The target is a DUF559 domain-containing protein.

Target sequence: MKEQEIQTYLDKRLKETAEWINNAVRSRFLALSQACDQSSPVERILLAEMLIGLPEEVAIIPQKDITGMGFPCIVDFLLVLPHTKKSVIVECDGERHQKDPRTIKDDKKRDRRLLLSGIPVLRFTTDEILYHAADVIHELRKARDLFDR

Starting minibinder sequence: MSLEQILKQLEKNLNSLSKFLENPEFQEELTKVHAKYDDKFFKEGLKLFEELKDELEDIEKDGDLSEKIRKIIRQIIRIIDKILDIIRKIRRNR

Backbone model:
Amino acid sequence: MKEQEIQTYLDKRLKETAEWINNAVRSRFLALSQACDQSSPVERILLAEMLIGLPEEVAIIPQKDITGMGFPCIVDFLLVLPHTKKSVIVECDGERHQKDPRTIKDDKKRDRRLLLSGIPVLRFTTDEILYHAADVIHELRKARDLFDR
Amino acid sequence: MSLEQILKQLEKNLNSLSKFLENPEFQEELTKVHAKYDDKFFKEGLKLFEELKDELEDIEKDGDLSEKIRKIIRQIIRIIDKILDIIRKIRRNR
Repeated sequence: MKEQEIQTYLDKRLKETAEWINNAVRSRFLALSQACDQSSPVERILLAEMLIGLPEEVAIIPQKDITGMGFPCIVDFLLVLPHTKKSVIVECDGERHQKDPRTIKDDKKRDRRLLLSGIPVLRFTTDEILYHAADVIHELRKARDLFDR
Repeated sequence: MSLEQILKQLEKNLNSLSKFLENPEFQEELTKVHAKYDDKFFKEGLKLFEELKDELEDIEKDGDLSEKIRKIIRQIIRIIDKILDIIRKIRRNR
């Protein structure tokens, strides 16, 4: 085949593969949204913002059971950074079912233990997610820059 | 776009996809969402990438191309092989 025939052909394939990849991204939101806590619309809003605002190479795992990391709990989101494979936990504070002082103390203690294990926890309020999403995403990008070195 | 530019963009897009799919936590992500992120979508991807691989092999073998371009094509074929292996693995894990 001549170079121009090859060029025309591969331009078409470039567009077709890009379309498949873009459809995977759209299907990704729908599928991940189903894995969120269905009683919490805030989690789905944060998921959407993260998919838009973070690099696609960042894995986002809703409702991750982290017992295998030594902590018997389910977190709202586990992010896995593409270069270091390090984890970042993201929590929506409006998802807490019990808001007594003992639960708050237990959360702070667990967050410290996770950080000392190399796993930072970033917690955002419902208000921050709904009305200050750009700041939330900015902070998540800063965490990526710090921990994916 | 020139042929080299098209090939480099194709390589970039496919390499990003391959790195995304190779992330073990992303494979768990896909498993959690598998029920409606359905076999039809993955079958379409397999067909697309298998056809592209076969066509690139023919172009690399029989095309009137520089060695620089042939080298880029061979790299793209290697990336497609990785993508195909991962997609096949995801489908088998059911």

All structures and binding outcomes here come from computed predictions, not from measurements.

The first mutant combines E44K in binder helix 3 with I87L in helix 4. In the starting design, which serves as the initial reference, E44 only grazes target W20, while I87 rests against it. With the reference as the baseline, the pair leaves predicted affinity about level. K44 remains marginal and L87 still meets W20, so the interface appears little changed. Neither mutation is kept.

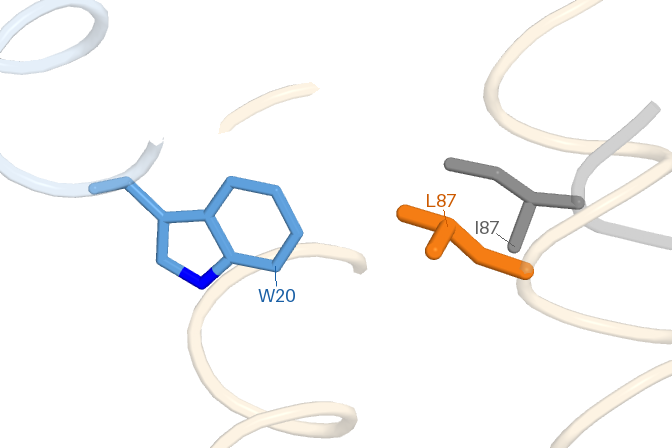
Binder I87L beside target W20, with the old side chain in gray, the new one in orange and the target in blue. The close-ups each come from a single predicted structure, whose polar contacts are dashed; the description keeps to bonds found in a majority of the models.

E29Q, in helix 2, replaces a glutamate that lies against target L32 and I61. After this mutation, the binder is predicted to gain affinity over the reference. Q29 keeps the L32 contact and hydrogen-bonds to target R28 and the backbone of I60. An amide can donate as well as accept hydrogen bonds, which probably suits this partly nonpolar site better than a carboxylate does. Nearby, binder H34 takes over from Y37 at target S27, and binder E25 trades target V80 for A59. E29Q enters the reference.

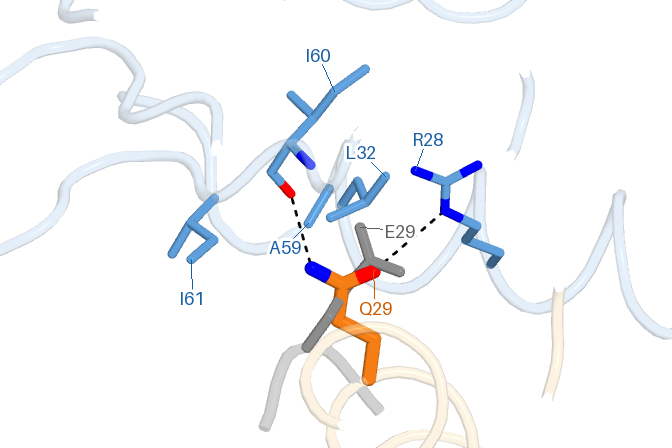
Binder E29Q with target R28, L32, A59, I60 and I61.

F20M and F26I replace aromatic rings in helices 1 and 2. Both rings touch target R28 and E56, and F26 also reaches target V58 and A59. In the model, the pair renders the binder more potent at binding the target. M20 retains target E56, I26 retains target R28 and A59, and binder S16 gains a hydrogen bond to E56. Less bulky side chains may fit better here, although their separate contributions are unknown. Both are carried forward.

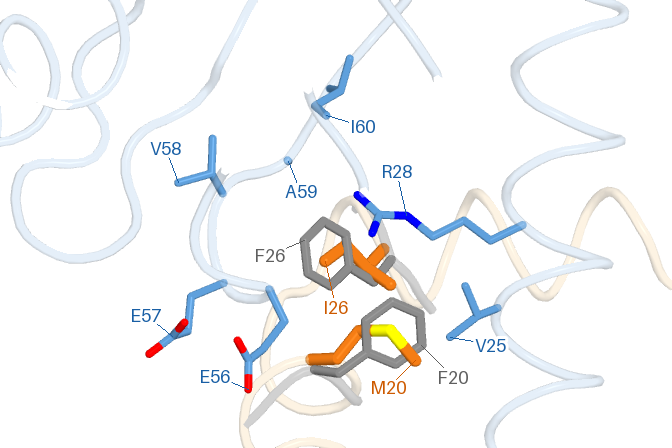
Binder F20M and F26I among target residues including R28, E56, V58 and A59.

E51D shortens a helix 3 side chain that forms a salt bridge with target R13. Here the mutation keeps predicted binding steady. D51 loses the bridge and only brushes target Y9 and R13, while binder E25 regains target V80. The bridge seems dispensable, perhaps because binder E55 also pairs with R13. The reference retains E51.

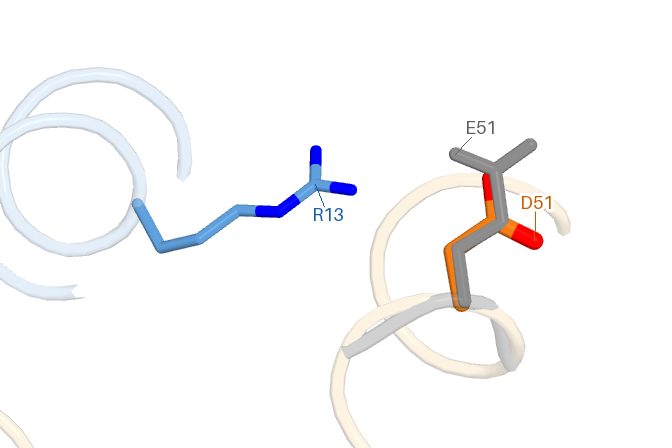
Binder E51D beside target R13.

L48A and L52I both fall in helix 3, where L48 sits against target R13, E16, T17 and W20, and L52 touches R13. Relative to the reference, the pair sharply lowers predicted affinity. I52 still meets R13, but A48 makes no lasting contact with the target. Binder I6, F49 and L56 also lose target L14, T17 and L10, respectively, although binder L14 picks up T17. Loss of the leucine's bulk at position 48 is the likelier cause, but the mutations are not separated. Both are discarded.

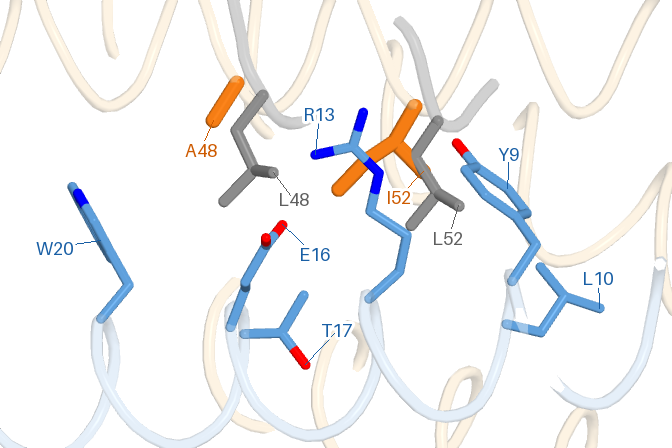
Binder L48A and L52I with target Y9, L10, R13, E16, T17 and W20.

The next mutant pairs K19R, at a helix 1 lysine touching target E57, with L48M, at the leucine spanning target R13, E16, T17 and W20. After these mutations, the binder is expected to roughly match the reference in affinity. R19 adds a salt bridge to target E56. M48 keeps the leucine's partners except R13, and binder F49 loses target T17. Methionine may be an adequate hydrophobic substitute, or a small loss there may offset a gain from the arginine. The reference is unchanged.

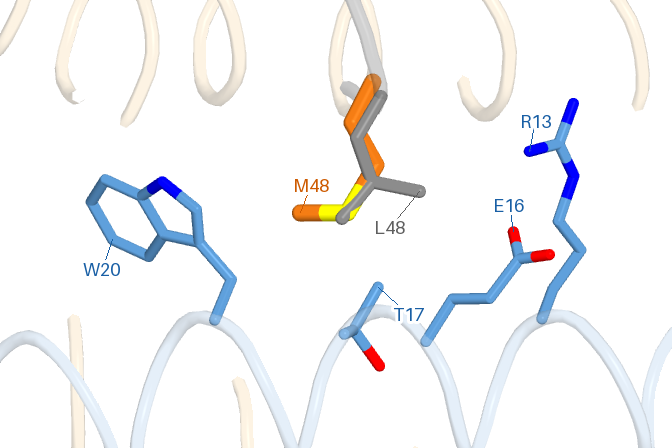
Binder L48M with target R13, E16, T17 and W20.

E44A trims the helix 3 glutamate at the fringe of target W20. It renders the binder neither more nor less potent in predicted binding. A44 is just as peripheral, which agrees with the earlier lysine mutant in suggesting that this position contributes little. The mutation is not adopted.

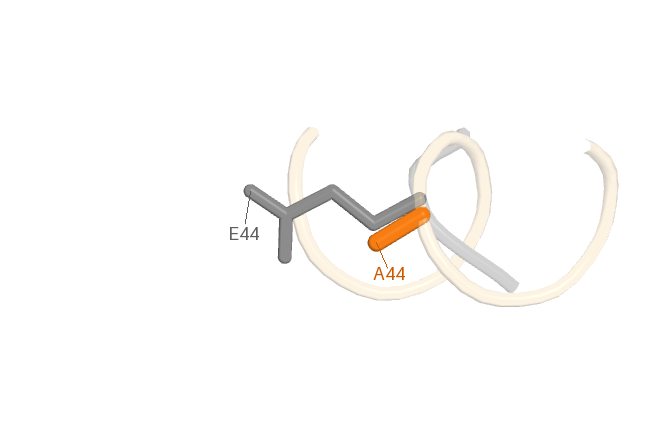
Binder E44A, with no target residue near enough to be drawn.

Q29R replaces the helix 2 glutamine that touches target L32 and hydrogen-bonds to target R28 and the I60 backbone. Here the mutation greatly lowers computed binding. R29 keeps only the L32 contact, and the hydrogen bonds from binder S16 to target E56 and from binder N23 to the target E57 backbone also disappear. Arginine is probably too long to reproduce the amide's geometry, and it brings positive charge close to target R28. Q29 stays.

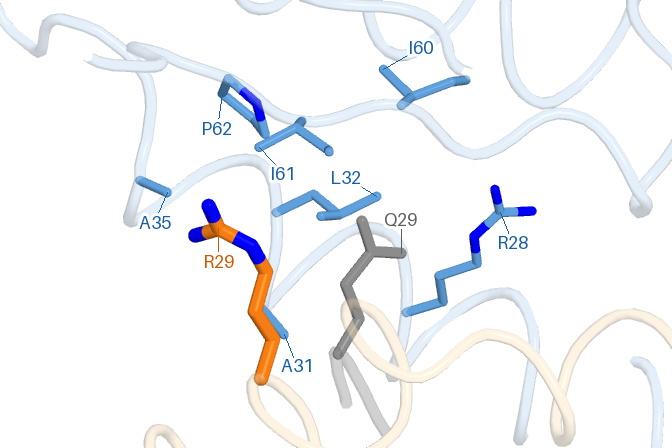
Binder Q29R among target residues including R28, L32 and I60.

M20N changes the helix 1 methionine lying against target E56, and the accompanying D62H changes a loop residue with no persistent target contact. Against the reference baseline, the pair lowers predicted affinity. N20 still touches E56 and adds a hydrogen bond to its backbone, while H62 scarcely reaches target M1. These contacts do not explain the loss, though a short polar side chain may be a poor replacement for methionine. Neither mutation is retained.

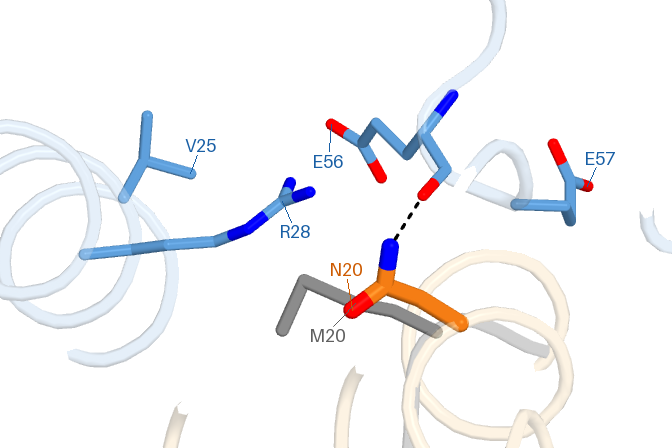
Binder M20N with target V25, R28, E56 and E57.

F42L and L48A reduce two helix 3 side chains that both lean on target W20, with L48 also covering target R13, E16 and T17. After these mutations, the binder shows a predicted loss of affinity relative to the reference. L42 falls out of contact. A48 touches W20 and makes a backbone hydrogen bond to R13, but no longer reaches E16 or T17. Binder I6 and F49 again lose contacts, and binder Q29 loses its hydrogen bond to target R28. Both mutants containing L48A fare poorly, which suggests a need for bulk at that position. The reference stands.

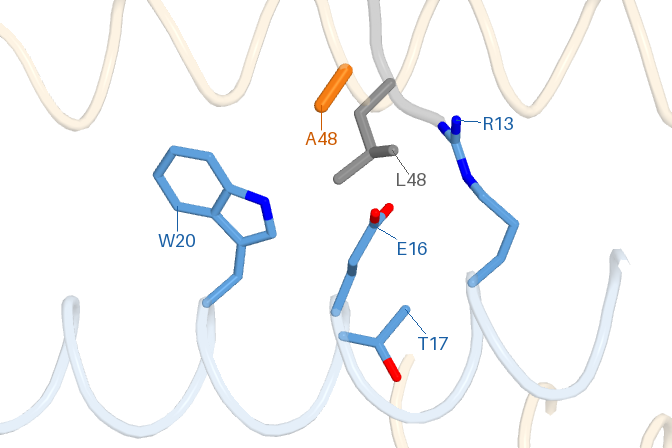
Binder L48A with target R13, E16, T17 and W20.

M20R places a positive charge where the helix 1 methionine meets target E56. The mutation renders the binder less potent in modelled binding. R20 keeps that contact and forms a salt bridge with E56, so the contacts alone do not account for the result. The cost of stripping water from a polar group may outweigh the new interaction, an explanation that would also fit asparagine here. M20 is kept.

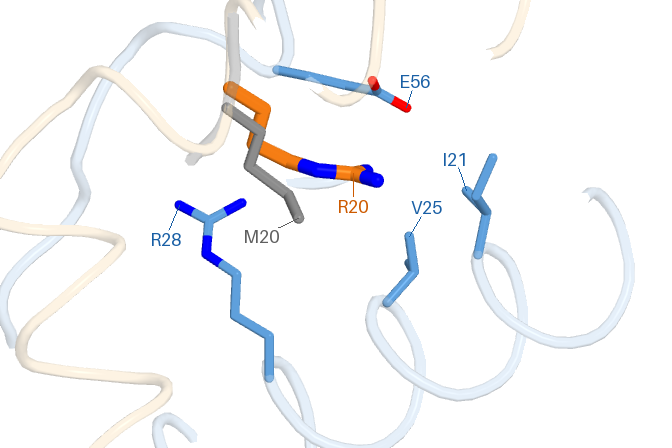
Binder M20R with target I21, V25, R28 and E56.

Q29Y puts an aromatic ring in place of the glutamine that links target R28 and the I60 backbone beside L32. Here the mutation lowers predicted binding by a wide margin. Y29 lies against target A31, L32 and A35 and hydrogen-bonds to the A31 backbone, but the glutamine's bonds are gone, as is the bond from binder S16 to target E56. As with arginine, losing the links to R28 and I60 is the likely cost, and the new contacts do not appear to repay it. The mutant is set aside.

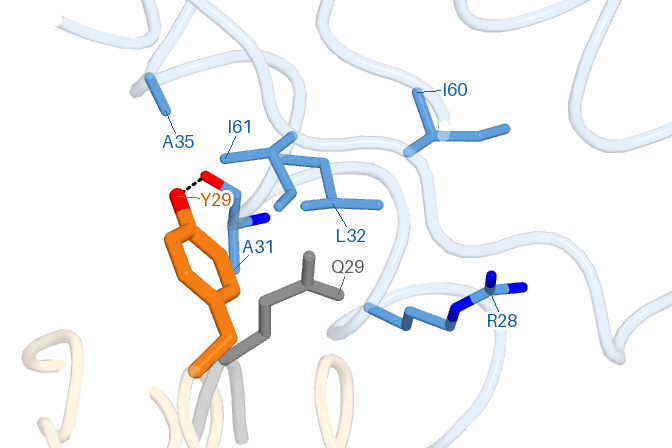
Binder Q29Y with target R28, A31, L32, A35, I60 and I61.

S16Y and K19R lie about a turn apart in helix 1, where S16 hydrogen-bonds to target E56 and K19 touches target E57. Compared with the reference, the pair raises predicted affinity. Y16 extends over target I21, V25 and E56, R19 forms a salt bridge with E56, and binder M20 now reaches V25. Because K19R brings no net gain alongside L48M, the tyrosine's cover of nonpolar surface is a plausible contributor, but neither mutation is tested alone. Both join the reference.

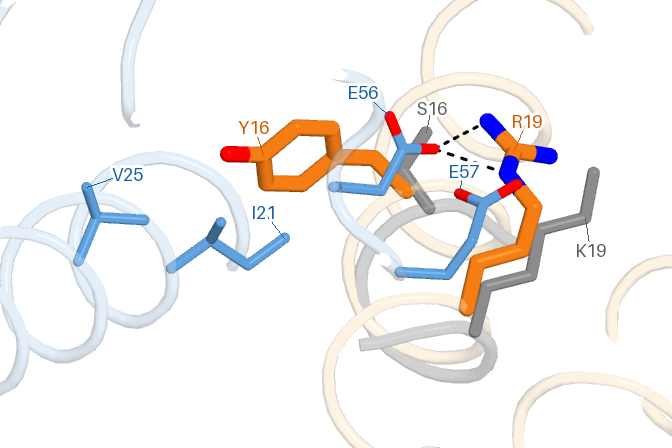
Binder S16Y and K19R with target I21, V25, E56 and E57.

L17N exchanges a helix 1 leucine seated against target W20 and I21 for a polar residue of similar shape. After this mutation, the binder is predicted to suffer a large loss of affinity. N17 touches the same residues, but its amide is probably poorly satisfied against their largely nonpolar side chains. Although binder L21 gains contact with W20, binder M1, M20 and L48 lose interactions with target Q7, V25 and R13, respectively. The reference keeps L17.

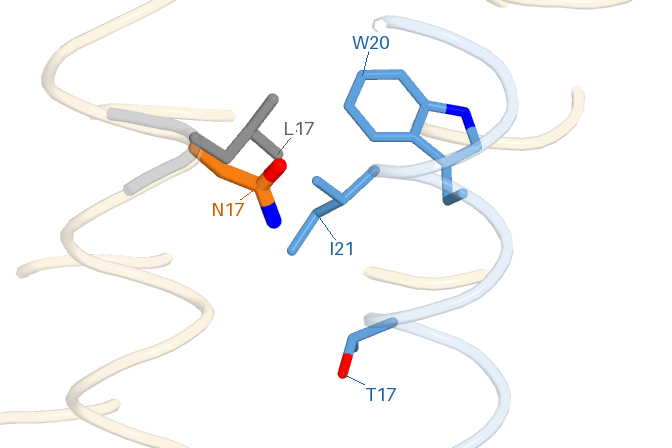
Binder L17N with target T17, W20 and I21.

F42L is now made alone, at a helix 3 phenylalanine that only skims target W20 in the current reference. It leaves the binder about equally potent in computed binding. L42 has no stable target contact, so the ring seems to add little. This further implicates L48A in the earlier double mutant, although the reference has changed since then. F42L is not carried forward.

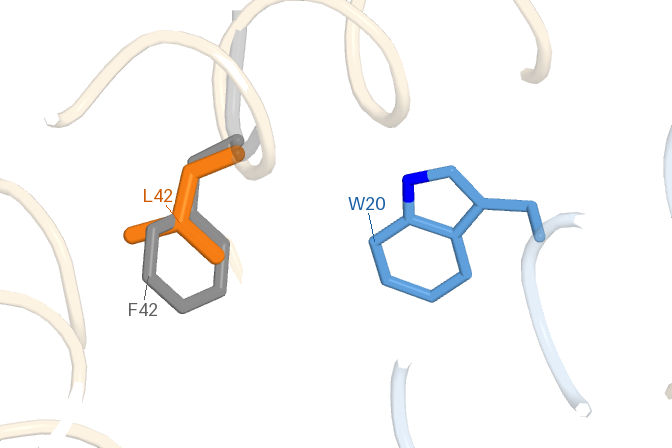
Binder F42L beside target W20.

L30Y enlarges a helix 2 side chain that rests on target R28. Here the mutation raises predicted binding. Y30 keeps R28, adds contact with target A24 and hydrogen-bonds to the A24 backbone. Tyrosine likely suits the site by combining a broad packing surface with a hydroxyl group. Elsewhere, binder I26 reaches target E57, and new hydrogen bonds join binder N23 to the target V80 backbone and binder K36 to target Q34. This mutant becomes the reference.

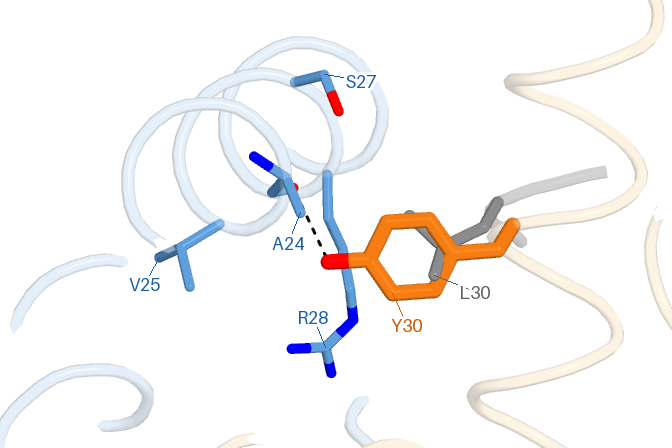
Binder L30Y with target A24, V25, S27 and R28.

Y16W and L56Y add bulk in helices 1 and 3, where Y16 covers target I21, V25 and E56, and L56 meets target L10. With the reference as the baseline, the pair lowers expected affinity. Both new rings keep the same partners, but binder L3 and M20 lose target E3 and V25, respectively, and binder N23 loses its bond to the target V80 backbone. Either larger side chain could be disturbing the fit of other residues. Neither is kept.

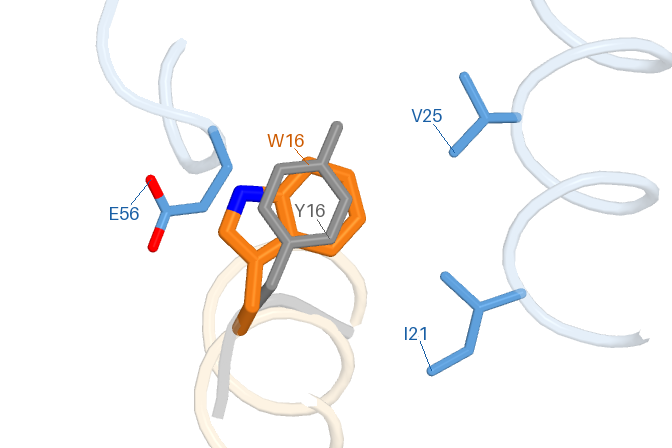
Binder Y16W with target I21, V25 and E56.

The best design overall is the reference established by L30Y. It carries S16Y, K19R, F20M, F26I, E29Q and L30Y, has a confidently modelled interface, and is predicted to bind far better than the starting design.

Final sequence: MSLEQILKQLEKNLNYLSRMLENPEIQEQYTKVHAKYDDKFFKEGLKLFEELKDELEDIEKDGDLSEKIRKIIRQIIRIIDKILDIIRKIRRNR

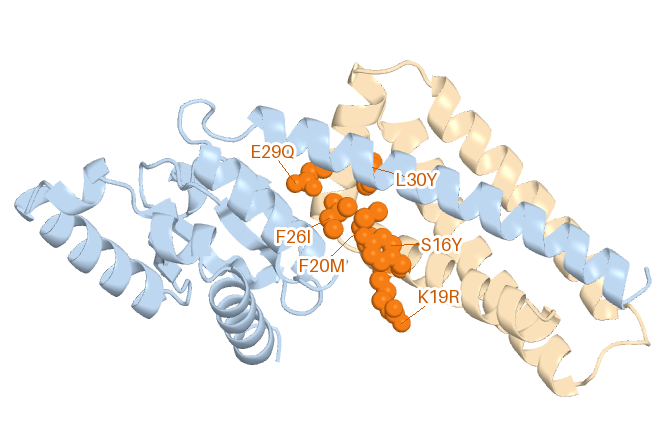
The whole final complex, with the target in pale blue, the binder in pale orange and the side chains that differ from the start as orange spheres.

The predictions favor a binder that covers the target helix around T17, W20 and I21 with substantial hydrophobic side chains. Leucine suits binder positions 17 and 48, and methionine appears tolerable at 48. Near target V25 and E56, the favored combination is tyrosine at binder position 16, arginine at 19 and methionine at 20, with isoleucine at 26 facing target R28 and A59, although these residues enter in pairs. Around target R28, hydrogen bonds to the backbone appear valuable: glutamine at binder position 29 reaches target I60, and tyrosine at 30 reaches target A24. Each improves predicted binding as a single mutation.

The predictions disfavor asparagine at binder position 17, arginine or tyrosine at 29, arginine and probably asparagine at 20, and designs with alanine at 48. Enlarging positions 16 and 56 together is also unfavorable. Binder positions 42, 44, 51 and 87 appear to tolerate the substitutions tried. An added salt bridge or hydrogen bond does not by itself ensure better predicted binding, and the favored designs gain polar contacts while preserving both the hydrophobic cover and the bonds made by binder Q29.